Researcher: What are the two sequences?

Modeller: The target is a lipocalin-like domain-containing protein: MTAPAGCQLIGRWRIIEADLWDRGYLNLGGPATITIGPDNNGEIAFGALQAGLDLSYGLSIVHFTWGGCDEMDDVTGDGHAELLDDGSIEITFAYHNGDEAILKAVRQTSSTAC

The starting design is a 92-residue minibinder: SMERYFPRRRHRVIKRLFELFKRFYGGRGGNPLFDLFRDENGRYRFRVINEPEEPLSPEEEREFEERARELERQLNEIDREEREWERRRRRQ

Modelled complex:
Amino acid sequence: MTAPAGCQLIGRWRIIEADLWDRGYLNLGGPATITIGPDNNGEIAFGALQAGLDLSYGLSIVHFTWGGCDEMDDVTGDGHAELLDDGSIEITFAYHNGDEAILKAVRQTSSTAC
Amino acid sequence: SMERYFPRRRHRVIKRLFELFKRFYGGRGGNPLFDLFRDENGRYRFRVINEPEEPLSPEEEREFEERARELERQLNEIDREEREWERRRRRQ
Repeated sequence: MTAPAGCQLIGRWRIIEADLWDRGYLNLGGPATITIGPDNNGEIAFGALQAGLDLSYGLSIVHFTWGGCDEMDDVTGDGHAELLDDGSIEITFAYHNGDEAILKAVRQTSSTAC
Repeated sequence: SMERYFPRRRHRVIKRLFELFKRFYGGRGGNPLFDLFRDENGRYRFRVINEPEEPLSPEEEREFEERARELERQLNEIDREEREWERRRRRQ
């Protein structure tokens, strides 16, 4: 647990835009989301990708490494998320040996049970 | 495209900042956190929150500060370059 105000990005976020994929692809497997948890763990899902995150926290920026699967392929990478003035986050999601995507997400105000 | 150029450059510098923090502060206990944030003027700034149980030596602290400030400058330079590029586009 952080002693000061804590990380402002903790919570669940709905991914609404990406530079590399349209909204149809983002939501292919259900709502596209990134969850930034308080225990150094998080998760991200969009399109055919599902991955776990290992987080390092700042107050308004998090850095992460990630690993998961994209359809049937095991994939890994790193990234970060920055809180913007409008309350959304901008996410850089980078594949090792692959593309870097820029995503935009807004805080999810109510959760849906999985 | 240029929409991806500046965010990618920022990401690389932010990654190096967090790696630098881990190199100097990792494994020292105390749960130190690296706070990278924007100040009132929109400029990137950093600070370390919570002291490690095993403190850095004065030499280590100076080296971390010097290298972190250099990366901070680079991050703010990327922002400045982006604003100039956007301004030039509007005039053309």

Researcher: Where does the binder sit?

Modeller: It lies across the target's strands and a loop running from Gly58 to Ser60. The binder's first helix reaches target residues including Ile61, His63, Asp78, His80 and Glu100, while its two strands meet the loop and Glu82. Nothing here is measured in a lab: the structures are computed, and each effect is judged from the predicted interface. Each mutant is compared with the working design, the best so far.

Researcher: Does Leu36Met with Ile49Leu make the binder stick better?

Modeller: No, predicted binding stays roughly where it was. On the binder's first strand, Met36 keeps leucine's backbone hydrogen bond to target Ser60 and its contact with Ile61. On the second strand, Leu49 rests against target Leu59 as isoleucine did. Binder Leu33 also meets target Tyr57, but these conservative hydrophobic swaps bring no clear benefit and are not kept.

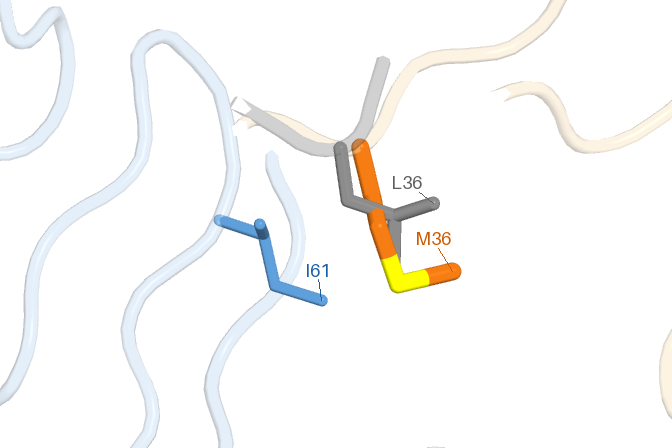
Leu36Met beside target Ile61, with the old side chain in gray, the new one in orange and target residues in blue, as in all the close-ups. Each close-up shows one of several predicted models, with close polar atoms joined by dashes; the description keeps to bonds found in a majority of the models.

Researcher: Should the mutant with Arg8Asp and Lys22Met bind worse than the working design?

Modeller: Yes, it is predicted to bind worse, and it cannot be placed reliably on the target. Both positions are in the first helix, where Arg8 forms a salt bridge with target Glu100 and Lys22 only grazes Ser56. Putting an acid opposite an acid is the likelier cause, though the changes are not tested separately.

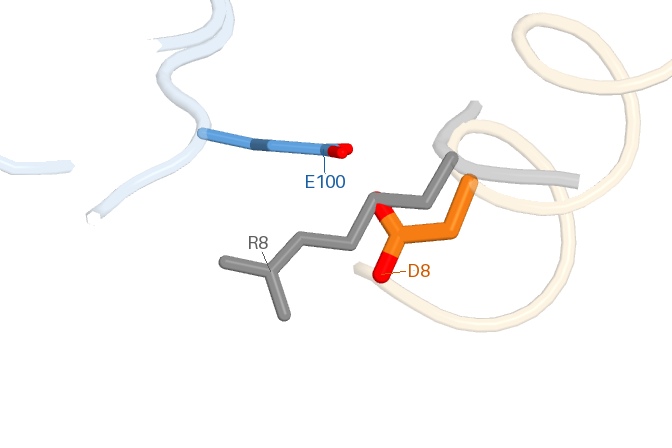
Arg8Asp with target Glu100.

Researcher: Should Lys15Gly be considered a gain-of-binding change?

Modeller: No, it is neutral in the prediction. Lys15, in the first helix, forms a salt bridge with target Asp78, whereas glycine has no side chain and only brushes His63. That bridge appears dispensable, perhaps because an exposed charge pair gains little over contact with water. Lysine stays.

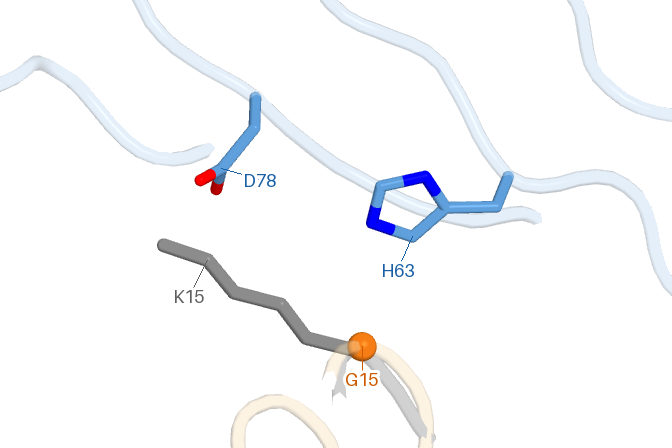
Lys15Gly with target His63 and Asp78.

Researcher: Does His11Lys with Phe34Met favour or disfavour binding?

Modeller: It strongly disfavours predicted binding, leaving no dependable arrangement of the complex. Binder His11 hydrogen bonds to target Asp78 and His80 and nestles against Gly79 and Thr92. A flexible lysine probably cannot reproduce the ring's shape and bonding geometry. Phe34, on the first strand, only skims target Tyr57 and Gly58, but its replacement may contribute too.

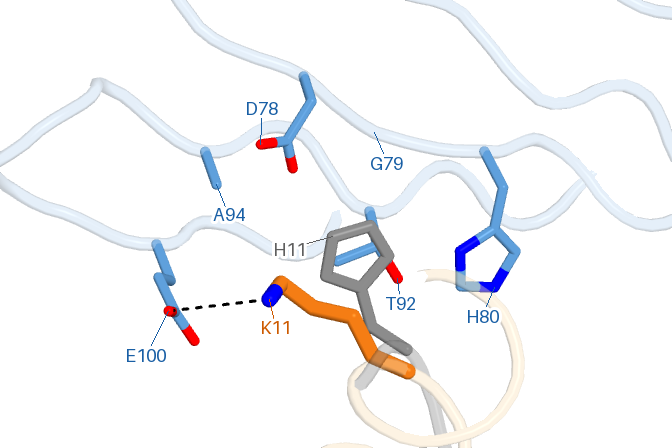
His11Lys among target Asp78, Gly79, His80 and Thr92.

Researcher: Would Asp35Lys with Arg47Trp tighten binding?

Modeller: No, predicted binding is far worse, and the binder's position becomes uncertain. Asp35, on the first strand, lies against target Leu59 and hydrogen bonds to its backbone. Arg47, on the second, just reaches the same leucine. Lysine cannot accept a hydrogen bond as aspartate does, and tryptophan adds bulk, so either could unsettle the fit at this loop.

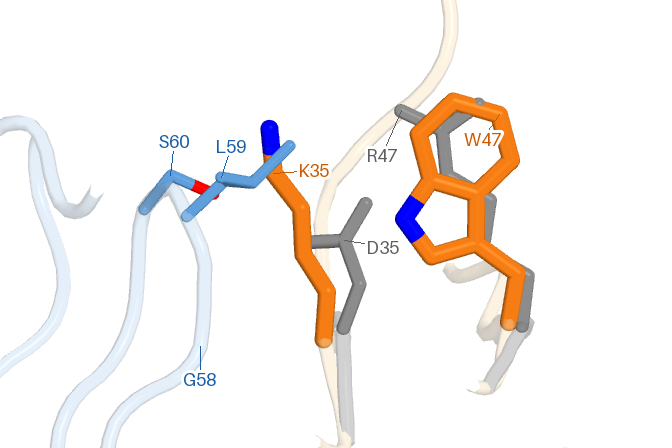
Asp35Lys and Arg47Trp, laid onto the earlier design's pose, with target Gly58, Leu59 and Ser60.

Researcher: Is Phe18Ser with Arg38His expected to weaken binding?

Modeller: Yes, by a large margin, and the model finds no convincing placement. Phe18, in the first helix, covers target Ser56, Ile61 and His63, a patch that a small polar serine would leave largely bare. Arg38, on the first strand, forms a salt bridge with target Glu82, which a shorter, mostly neutral histidine is unlikely to keep. Either loss could matter.

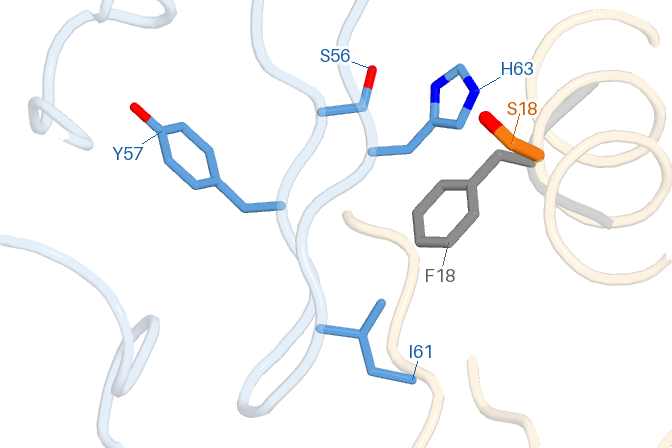
Phe18Ser, laid onto the earlier design's pose, with target Ser56, Tyr57, Ile61 and His63.

Researcher: Does Arg4Gln count as a gain?

Modeller: No, computed binding is neutral. Near the start of the first helix, arginine leans on target Leu20, while glutamine instead hydrogen bonds to Asp19. One modest contact seems to substitute for another, and arginine stays.

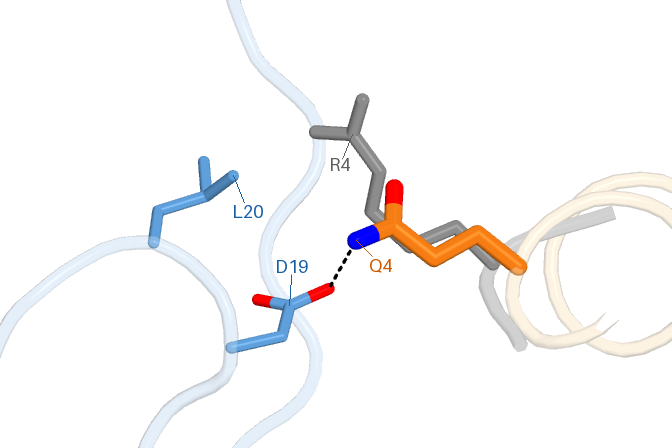
Arg4Gln with target Asp19 and Leu20.

Researcher: Which way does Phe37Trp with Asn50Asp push binding?

Modeller: Neither way, in the prediction. On the first strand, either ring at position 37 makes only glancing contact with target Ser60. At position 50, on the second strand, neither residue has a lasting contact with the target. The added bulk and charge seem to find no partner.

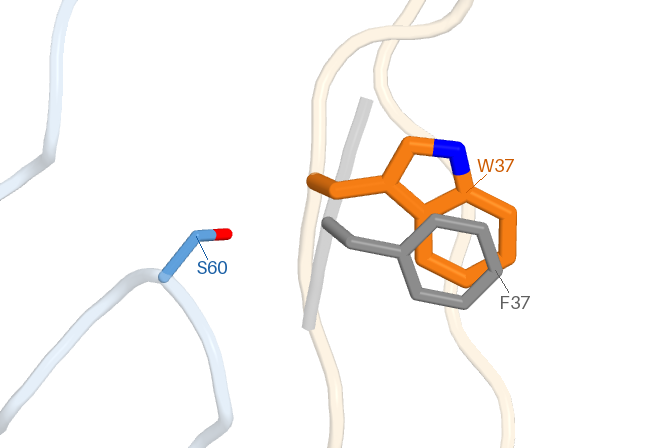
Phe37Trp near target Ser60.

Researcher: Does Leu36Phe with Asn50Phe improve the binder's hold?

Modeller: No, modelled binding is about the same. Phe36 still sits against target Ile61, although the backbone hydrogen bond to Ser60 drops out, and Phe50 stays clear of the target. With leucine, methionine and phenylalanine all tolerated, position 36 appears to accept varied hydrophobic shapes.

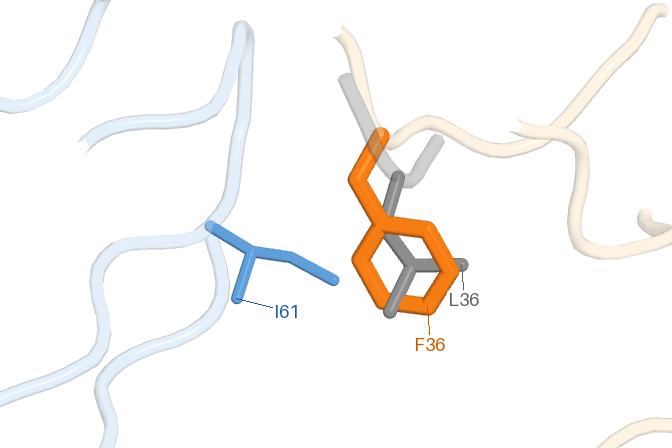
Leu36Phe beside target Ile61.

Researcher: Should Ile49Thr bind worse than the working design?

Modeller: No, it should bind about the same. The smaller, more polar threonine gives up isoleucine's contact with target Leu59, while elsewhere binder Arg12 gains a salt bridge with target Glu100. Either these offset each other or the Leu59 contact contributes little.

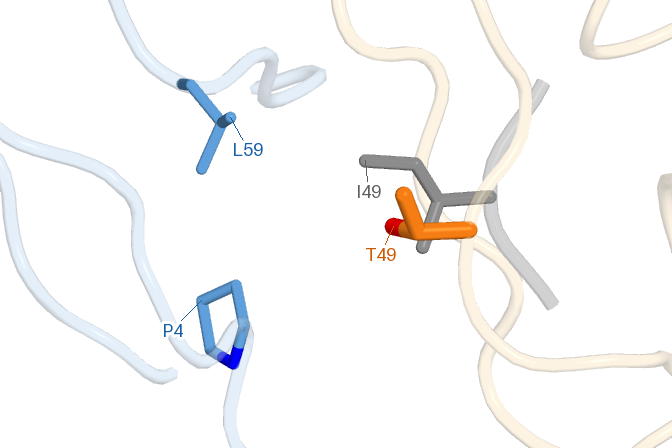
Ile49Thr with target Pro4 and Leu59.

Researcher: Is Phe18Leu with Arg47Met a gain-of-binding mutant?

Modeller: No, it is predicted to be neutral. Leu18 keeps the contact with target His63 but loses those with Ser56 and Ile61. Met47 no longer reaches target Leu59, and binder Asn31 picks up target Met1. Compared with the serine mutant, this suggests that some hydrophobic bulk suffices at 18, though the accompanying changes differ.

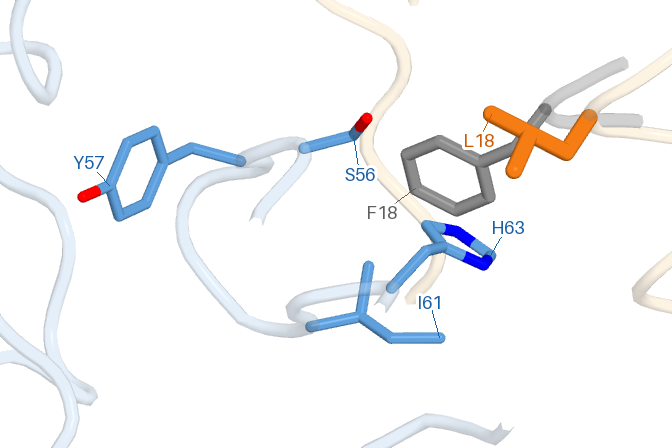
Phe18Leu with target Ser56, Tyr57, Ile61 and His63.

Researcher: Does Glu51Pro with Pro52Ala help or hinder?

Modeller: It does neither in the model. Both positions lie in a binder loop after the second strand, with no persistent target contact before or after. Shifting a proline can alter a loop's flexibility, but the interface seems indifferent, so the working design is still the starting sequence.

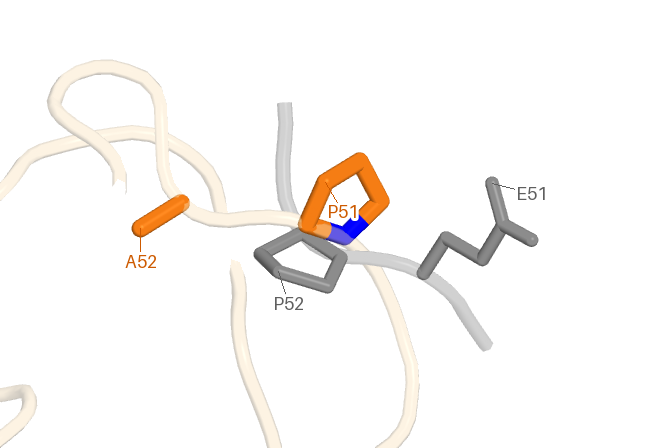
Glu51Pro and Pro52Ala, with no target residue close enough to draw.

Researcher: Does Asp35Asn with Arg38Ser make the binder stick better?

Modeller: No, it makes predicted binding worse, with no trustworthy docked position. Asparagine keeps aspartate's size but loses its charge, which may weaken the hydrogen bond to the backbone of target Leu59. Serine cannot replace arginine's salt bridge with target Glu82. Both positions have appeared in other weakened mutants, but always with a second change, so the blame cannot be divided.

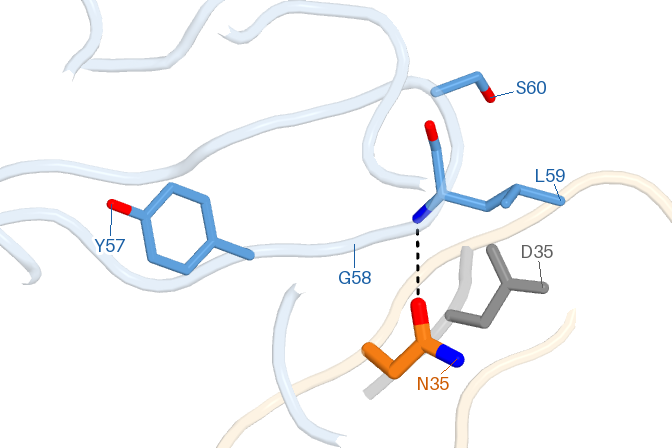
Asp35Asn with target Tyr57, Gly58, Leu59 and Ser60.

Researcher: Should Tyr44Phe lower binding?

Modeller: No, it is expected to match the working design. Tyr44, on the second strand, rests against target Glu82 and hydrogen bonds to it. Without the hydroxyl, phenylalanine only grazes that glutamate, while binder Leu33 gains contact with target Tyr57. The hydrogen bond looks optional, though tyrosine stays.

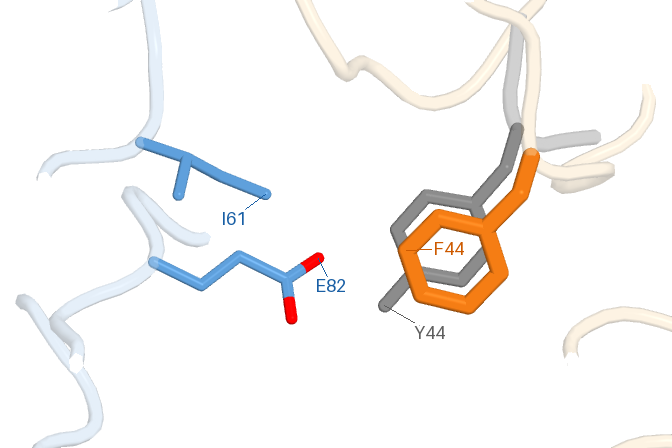
Tyr44Phe with target Ile61 and Glu82.

Researcher: Should Lys15Arg with Phe46Leu be considered a gain?

Modeller: Yes, it gains predicted binding and becomes the working design. Arg15 keeps the salt bridge with target Asp78 and also lies against His63, which suits its broad, flat guanidinium group. Elsewhere, binder Ile14 gains contact with target Ile61, Phe18 with Val62, and Asn31 with Pro4.

Since glycine is tolerated at 15, any benefit from arginine plausibly comes from added packing. However, position 46 on the second strand, which has no stable target contact with either side chain, could also help by altering how the binder settles.

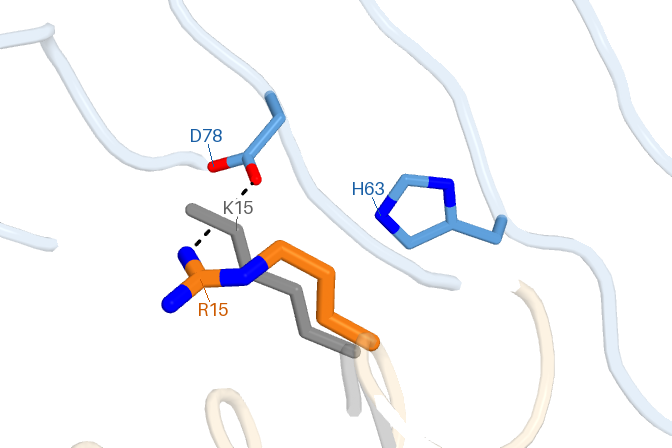
Lys15Arg with target His63 and Asp78.

Researcher: Does Glu61Tyr on the binder favour or disfavour binding?

Modeller: It favours binding in the prediction and is carried forward. This position is in the second helix, where neither glutamate nor tyrosine holds any contact with the target. Binder Arg4 gains a salt bridge with target Asp19, but the contacts do not explain how the change produces that.

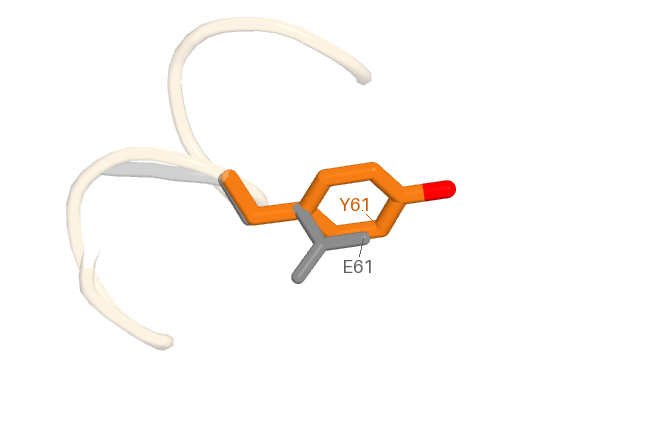
Binder Glu61Tyr, with no target residue close enough to draw.

Researcher: Would Phe18Lys with Phe34Asn improve binding?

Modeller: No, predicted binding is far worse, and the complex can no longer be modelled with confidence. In the working design, Phe18 spans target Ser56, Tyr57, Ile61, Val62 and His63. Phe34 now lies against Gly58 and Ile61 and makes a backbone-to-backbone hydrogen bond with Leu59. Replacing both rings with charged or polar groups probably strips the hydrophobic cover around target Ile61, though their separate shares are unknown. Both phenylalanines stay.

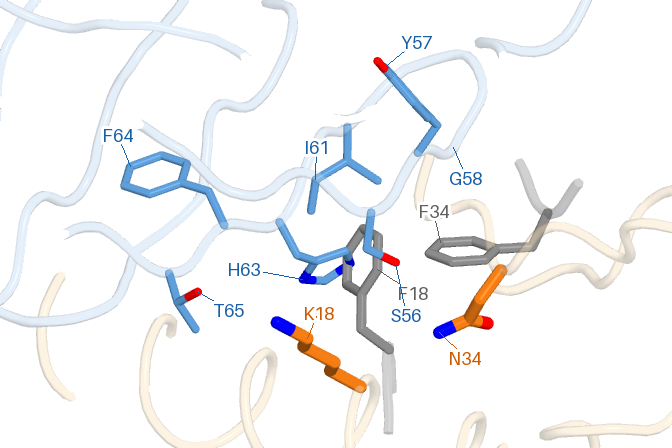
Phe18Lys and Phe34Asn with target residues including Ser56, Tyr57, Gly58, Ile61 and His63.

Researcher: Should Ile49Val with Asn50Gln bind worse than the working design?

Modeller: No, it should bind better, and both changes are kept. The shorter Val49 only brushes target Leu59, and Gln50, like asparagine, makes no sustained target contact. Binder Asp35 gains a hydrogen bond to the backbone of target Ser60. The strands may settle differently against the loop, but that is an inference, and neither change can take sole credit.

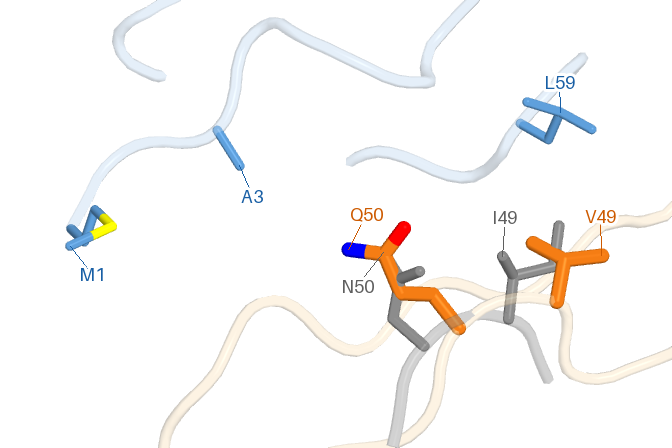
Ile49Val and Asn50Gln with target Met1, Ala3 and Leu59.

Researcher: Which design comes out best overall?

Modeller: The one carrying Lys15Arg, Phe46Leu, Ile49Val, Asn50Gln and Glu61Tyr. Its modelled interface is confident, and it is predicted to bind far better than the start.

Its sequence is: SMERYFPRRRHRVIRRLFELFKRFYGGRGGNPLFDLFRDENGRYRLRVVQEPEEPLSPEEYREFEERARELERQLNEIDREEREWERRRRRQ

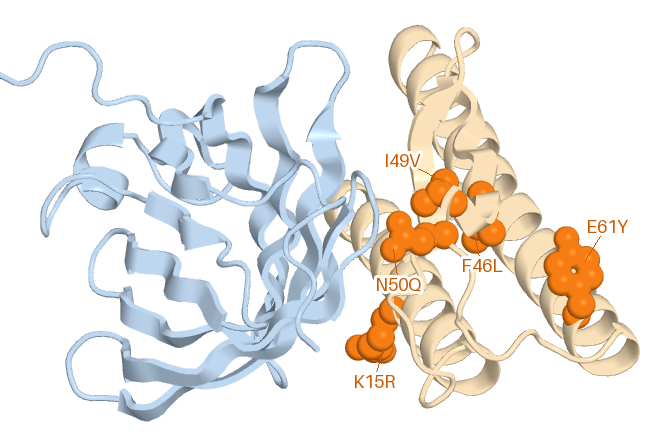
The whole final complex, with the target in pale blue, the binder in pale orange and side chains that differ from the start as orange spheres.

Researcher: So what does this target want from a binder?

Modeller: The predictions favour a helix that pairs positive charges with the target's acids: Arg4 with Asp19, Arg8 with Glu100 and Arg15 with Asp78, though positions 4 and 15 tolerate losing the charge. Along that helix, they favour histidine at 11 for hydrogen bonds to target Asp78 and His80, and hydrophobic residues at 14 and 18 over the patch around target Ile61.

Beside the target's Gly58 to Ser60 loop, they favour a strand with Leu33, Phe34, a hydrogen-bonding Asp35 and a hydrophobic residue at 36. Facing target Glu82, either tyrosine or phenylalanine serves at 44. Arg38 seems worth keeping too, although its salt bridge is not among the final contacts.

They disfavour an acid at 8, lysine at 11, polar or charged residues at 18, and replacing Asp35. Those warnings all come from paired changes, so each points to a likely cause without isolating it.